# Fitting a minibinder to a proline-rich patch on a DUF2249 protein

A proline near the start of a target helix sits in the middle of this site, with side chains from both a binder helix and a binder strand resting on it. The target is a DUF2249 domain-containing protein from Stenotrophomonas, and the binder is a 71-residue minibinder. All structures and binding effects here are inferred by computation, not observed.

Target sequence: MNTVTAPRLDLRGLPAPQPMERIIACLHTLPPGQRLVALTPMYPAPLLPMLEQMGFAWDAQTTTDGACLVVCHAADRHLLDAPPAP

Starting binder: QDKWEMIKAEPDKKIKEYYFESIRNGKTYLFRLSSKGASLLKSSDGEKEKVTISPTEMYIAWWEYEKRKRQ

This is the structural model for those sequences.
Amino acid sequence: MNTVTAPRLDLRGLPAPQPMERIIACLHTLPPGQRLVALTPMYPAPLLPMLEQMGFAWDAQTTTDGACLVVCHAADRHLLDAPPAP
Amino acid sequence: QDKWEMIKAEPDKKIKEYYFESIRNGKTYLFRLSSKGASLLKSSDGEKEKVTISPTEMYIAWWEYEKRKRQ
């Protein structure tokens, strides 16, 4: 109805496997057309193939303090190219 | 007991496939992780035993492996 609000998670500082658990839980309720942005304490390499297995597309970039992960449904892959909304 | 210790990881961020060597119960296993899950490729005892690793187990082993590299 109003502006679409994408979920954002700051998971830095959490021990494994909590960042994985939190991301998966959020994705279970992610509406089509939305994307999840998650800040993780480390590049989440083992999670990434699992996201594809679950039917999601992703983009992950290493940052100074961990990684920034963007996830959306596979059908909404174009959302990975969009810049974060102001 | 049944804990995995990852000793080598060769991730390719662009290909989205990973090869991990991990130890459990004194045996070394080579896994390939892809969108189809984890597949055992090789074991130190010649793949005599079918062994699996869960996504959670692999994430924890990866986490501990990366922590060791940073120290």
């Amino acid at each position: 109805m109003n502006t679409v609000t994408a979920p954002r998670l700051d998971l830095r500082g959490l021990p494994a496997p909590q960042p994985m658990e939190r991301i998966i839980a959020c994705l279970h309720t992610l509406p089509p057309g939305q994307r999840l942005v998650a800040l993780t304490p480390m590049y989440p390499a083992p999670l990434l193939p699992m996201l594809e297995q679950m039917g999601f597309a992703w983009d992950a970039q290493t940052t100074t303090d961990g990684a920034c992960l963007v996830v959306c449904h596979a059908a909404d892959r174009h959302l990975l190219d969009a810049p974060p909304a102001p | 007991q049944d804990k995995w210790e990852m000793i080598k990881a060769e991730p390719d961020k662009k290909i989205k496939e990973y090869y991990f060597e991990s130890i459990r119960n004194g045996k070394t296993y080579l896994f390939r992780l892809s969108s189809k899950g984890a597949s055992l490729l090789k074991s130190s005892d010649g793949e005599k035993e079918k062994v699996t690793i869960s996504p959670t187990e692999m994430y924890i082993a990866w986490w501990e492996y990366e922590k060791r590299k940073r120290q």

That proline is target P46. The binder's helix covers it and the nonpolar surface around target P17, M42 and M50, while the binder's strands and a loop reach target P49 and E52. Every swap is on the binder, and each mutant is built from and compared with the best design so far.

## The binder helix and the loop beside target Q53

The first mutant is G37S+Y59S+I60W. Binder G37, in a loop, grazes target Q53. On the helix, Y59 lies against target A16, P17, M20 and P44, and I60 rests on target P17. In summary, the prediction is a large setback. No reliable bound structure emerges. Losing the broad tyrosine contact is a plausible cause, though either other swap could contribute.

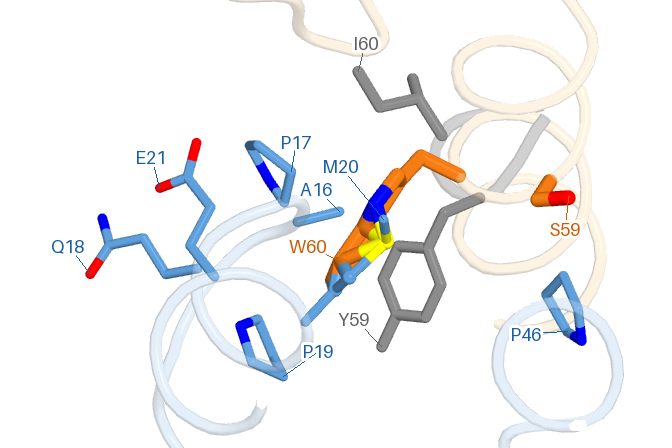
Y59S+I60W near target A16, P17 and M20, with old side chains gray, new ones orange and target residues blue. Dashes in these pictures mark polar contacts in a single prediction; the text goes by what most predictions agree on, which may be fewer bonds.

In P55F+E66Q, both swaps are on the helix, where P55 touches target M50 and E66 touches target M42. With these on the binder, predicted binding is up, and both are carried forward. F55 spans target P49, M50 and Q53, Q66 stays on target M42, and binder S35 picks up target Q53. The ring's wider reach probably helps, but the swaps are not tested separately.

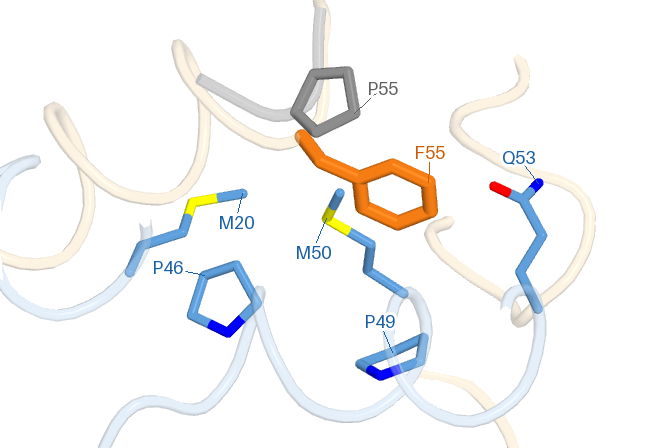
P55F with target P49, M50 and Q53.

Next is K16W+G37Y+K67F. Strand residue K16, initially salt-bridged to target E52, now has no stable partner. Binder G37 skims target Q53, and helix residue K67 leans on target M42. The combination sharply weakens predicted binding and cannot be placed with confidence. Three new aromatics may crowd the rim, or the loop may need its glycine.

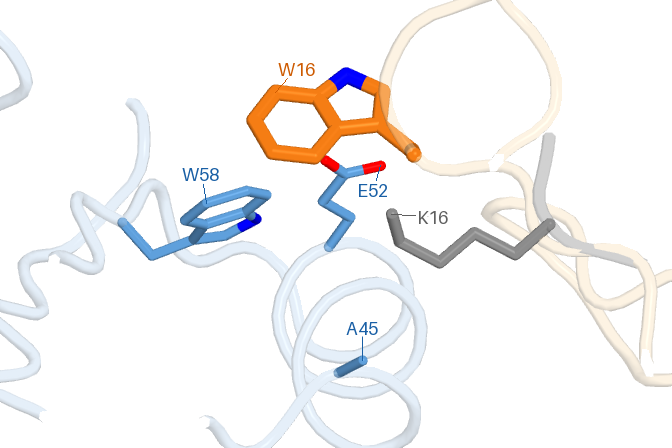
K16W laid onto the earlier design's pose, with target A45, E52 and W58.

I60V+W62F trims two helix residues. I60 touches target A16 and P17, while W62 covers target A45 and P46 and hydrogen-bonds to the backbone of target Y43. Modelled binding stays about level, and the swaps are not kept. Both smaller residues retain their packing partners. Phenylalanine lacks the indole NH and loses the hydrogen bond, which suggests that bond adds little here.

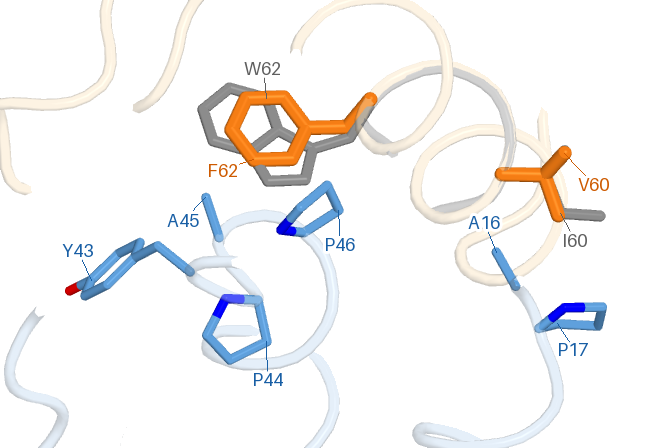
I60V+W62F with target A16, P17, Y43, A45 and P46.

F55T+Y59F changes the ring lying on target P49, M50 and Q53, and the tyrosine lying on target A16, P17, M20, P44 and L47. The computed verdict is a setback. T55 reaches only target M20 and M50. F59 keeps most of its partners, trading target L47 for P46, and binder W63 gains target P41. Reduced coverage of the target helix could explain it, as could the missing hydroxyl.

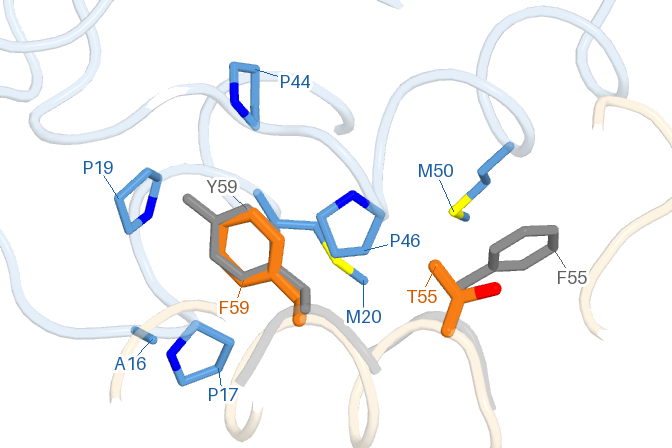
F55T+Y59F with target P17, M20, P44, P46 and M50.

## The strand and loop facing the target helix

L33F+R68K pairs a strand residue resting on target P46 and P49 with a helix residue that has no regular target contact. Predicted binding is down against the best design so far. F33 has the same partners as leucine, but binder F55 loses target P49, so the two rings may compete for room.

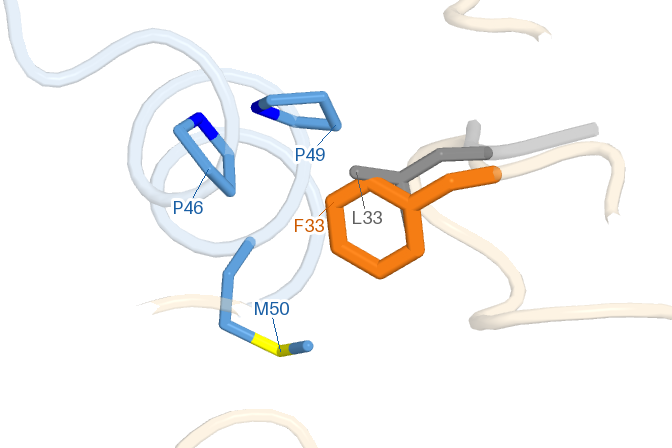
L33F with target P46, P49 and M50.

L33F+T52E changes the same leucine over target P46 and P49, this time with a loop threonine that has no lasting contact. The pair is predicted to weaken binding. F33 again sits on both prolines, while binder S35 loses target E52. Two setbacks sharing L33F suggest that leucine fits these rigid rings better, although L33F is never tested alone.

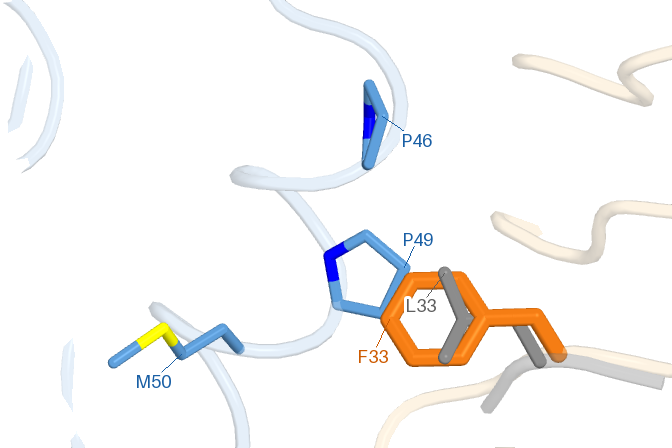
L33F beside target P46, P49 and M50.

Now take S35D+G37P+K67Q. Loop residue S35 touches target E52 and Q53, with a backbone hydrogen bond to the latter. Binder G37 brushes target Q53, and K67 lies on target M42. Expected binding drops steeply, and there is no trustworthy complex to inspect. Aspartate could be repelled by target E52, and proline could distort the loop. Serine, tyrosine and proline at binder position 37 have all accompanied an uncertain placement, always alongside other swaps.

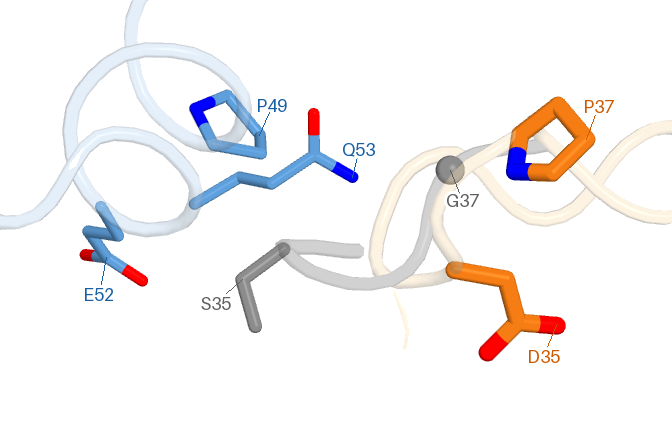
S35D+G37P laid onto the earlier design's pose, with target P49, E52 and Q53.

S34D+S35K+W63F also alters that loop. S34 only grazes target P49, S35 meets target E52 and Q53, and helix residue W63 covers target P15, A16 and M42. The prediction comes out as an improvement, and all three swaps are kept. D34 remains marginal, and K35 preserves the serine's contacts. F63 adds target P41, while binder I60 loses target A16. The smaller ring may settle better between the target loops. Lysine may also suit the acidic target E52, though no salt bridge appears.

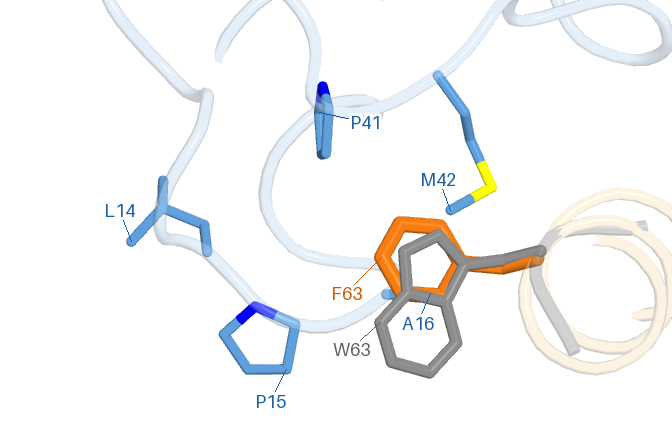
W63F with target L14, P15, A16, P41 and M42.

## The helix face and the binder's N-terminal strands

Y59I+R70M replaces the tyrosine on target A16, P17, M20 and P44, plus a helix arginine that touches target M42 and hydrogen-bonds to the backbone of target P41. With this pair, computed binding is far down, and no dependable binding mode is found. Isoleucine, like serine earlier, lacks the ring that phenylalanine retained, so position 59 probably needs an aromatic. The arginine may matter too.

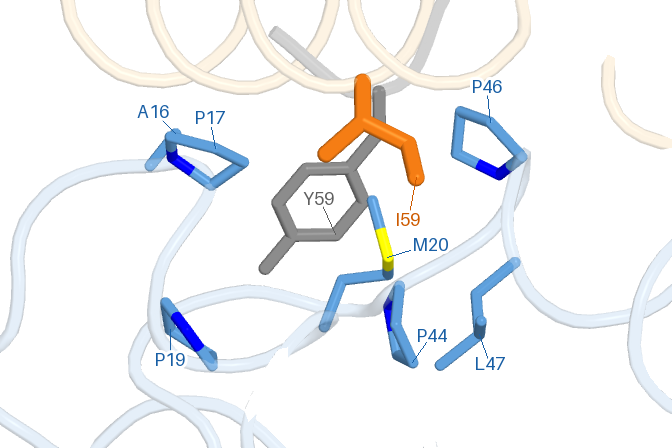
Y59I with target A16, P17, M20 and P44.

In K13L+F55M, the loop lysine lightly brushes target Y43, and the phenylalanine currently sits on target P49 and M50. The swaps greatly weaken modelled binding. L13 has no stable contact, and M55 touches target P46 and M50. Binder K35 loses its backbone hydrogen bond to target Q53 and binder F63 loses target P15, although I60 regains target A16. Flexible methionine may brace the interface less well than a ring.

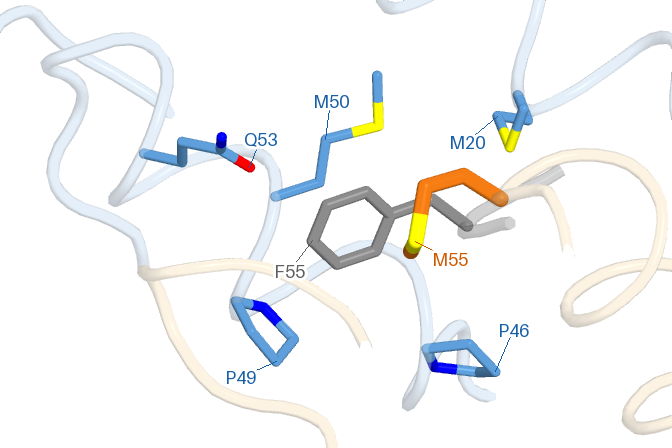
F55M with target P46, P49, M50 and Q53.

I15G+K35S+M58F involves a strand isoleucine on target A45, the loop lysine on target E52 and Q53, and a helix methionine on target P46. Given these swaps, predicted binding falls a long way. G15 only skims target L48 and W58, while S35 and F58 keep their predecessors' partners. Binder Y18 gains target A45, and Y59 loses target P44. Lost isoleucine packing or crowding by the new ring could be responsible.

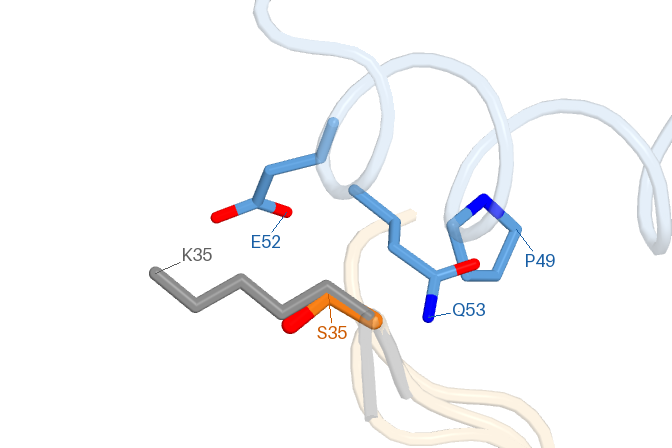
K35S with target P49, E52 and Q53.

K16G+S39E changes two strand residues, neither in steady contact with the target. The computed result is an improvement, making this the best design so far. The new residues make no steady contact either, but binder P11 now meets target A45, K13 meets target W58, and K14 meets target E52. Glycine may let that stretch settle closer, though the contacts cannot show which swap is responsible.

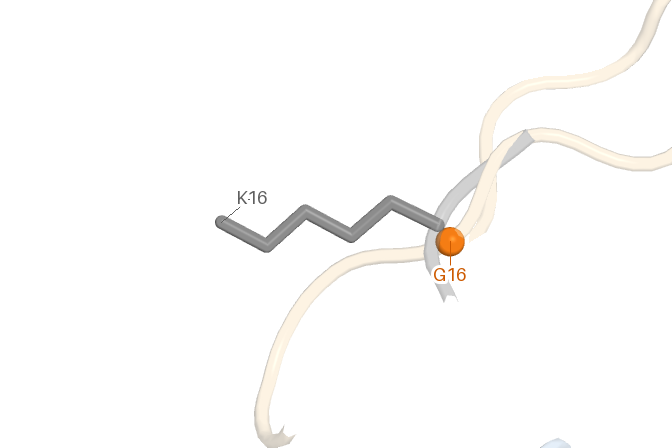
K16G, with no target residue close enough to be drawn.

## Along the helix, from target M50 to M42

F55P+I60T restores the starting proline in place of the ring on target P49, M50 and Q53, and replaces the isoleucine on target P17. Predicted binding is down. P55 holds only target M50, T60 touches target A16, and binder Y59 gains target P19. Farther away, binder P11 leaves target A45, and K14 loses its packing and salt bridge with target E52. This fits the idea that F55 helps seat the binder, though the polar threonine may share the blame.

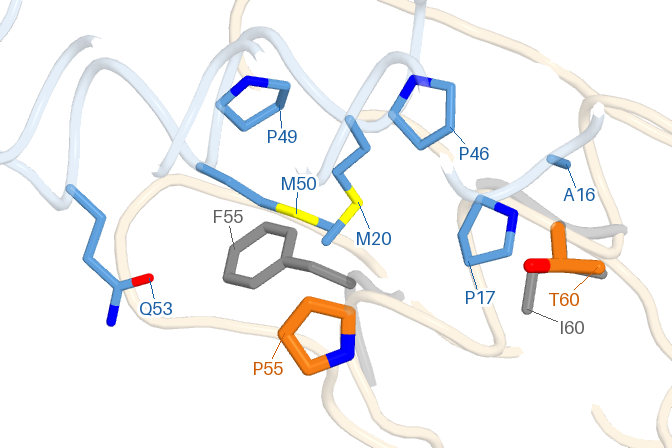
F55P+I60T with target A16, P17, P49, M50 and Q53.

D34S+F63W reverses two earlier swaps. D34 hardly reaches target P49, while F63 lies against target P15, A16, P41 and M42. The reversal weakens expected binding. S34 stays marginal, and W63 misses target P41. Binder Y18, F20 and Y59 gain target A45, P46 and L47 respectively, but binder P11, K13 and K14 lose their recently acquired packing. At least one of D34 and F63 therefore seems useful, and the contacts point toward F63.

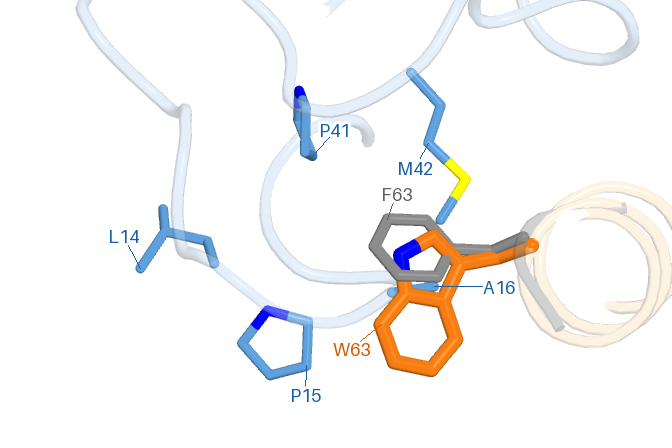
F63W with target P15, A16, P41 and M42.

P11L+F55P+K69L alters the strand proline on target A45, the ring on target P49, M50 and Q53, and a helix lysine with no consistent partner. This amounts to a large predicted setback, with no convincing bound arrangement. Other designs with P55 do dock, so one or both leucines probably add to the damage.

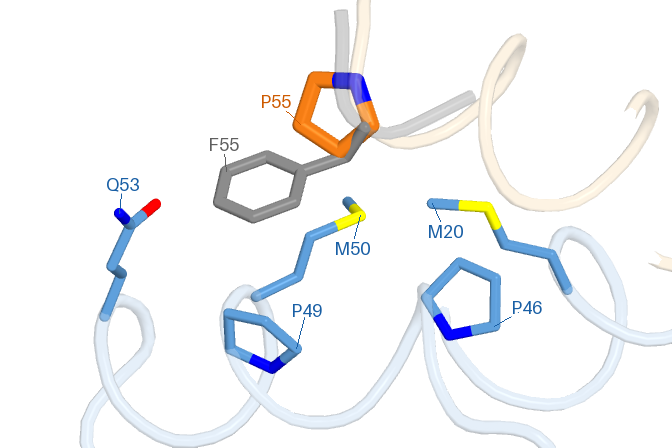
F55P with target P49, M50 and Q53.

## What this target wants from a binder

The best design overall carries K16G+S34D+S35K+S39E+P55F+W63F+E66Q. It is predicted to bind far better than the start, and its interface is modelled with confidence.

Final binder: QDKWEMIKAEPDKKIGEYYFESIRNGKTYLFRLDKKGAELLKSSDGEKEKVTISFTEMYIAWFEYQKRKRQ

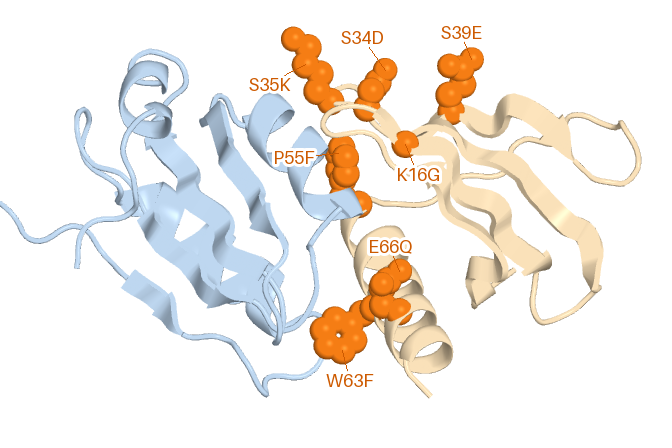
The whole final complex, with the target pale blue, the binder pale orange and side chains that differ from the start as orange spheres.

The predictions favor a binder helix that lays aromatic rings across the target's prolines and methionines: F55 on target P49 and M50, Y59 among target P17, M20 and P44, and F63 between target P15 and M42. Around target P46, they favor keeping binder L33 and M58 aliphatic. Binder positions 60 and 62 tolerate slightly smaller nonpolar side chains.

At the rim, the favored design puts binder K14 and K35 beside target E52, keeps the loop's backbone hydrogen bond to target Q53, and brings binder P11 and K13 onto target A45 and W58.

The predictions argue against losing the ring at binder position 55 or 59, adding one at 33 or 58, replacing G37, or placing an acid at 35. Since every mutant combines swaps, these preferences are inferences, best supported where they recur, at positions 33, 37, 55 and 59.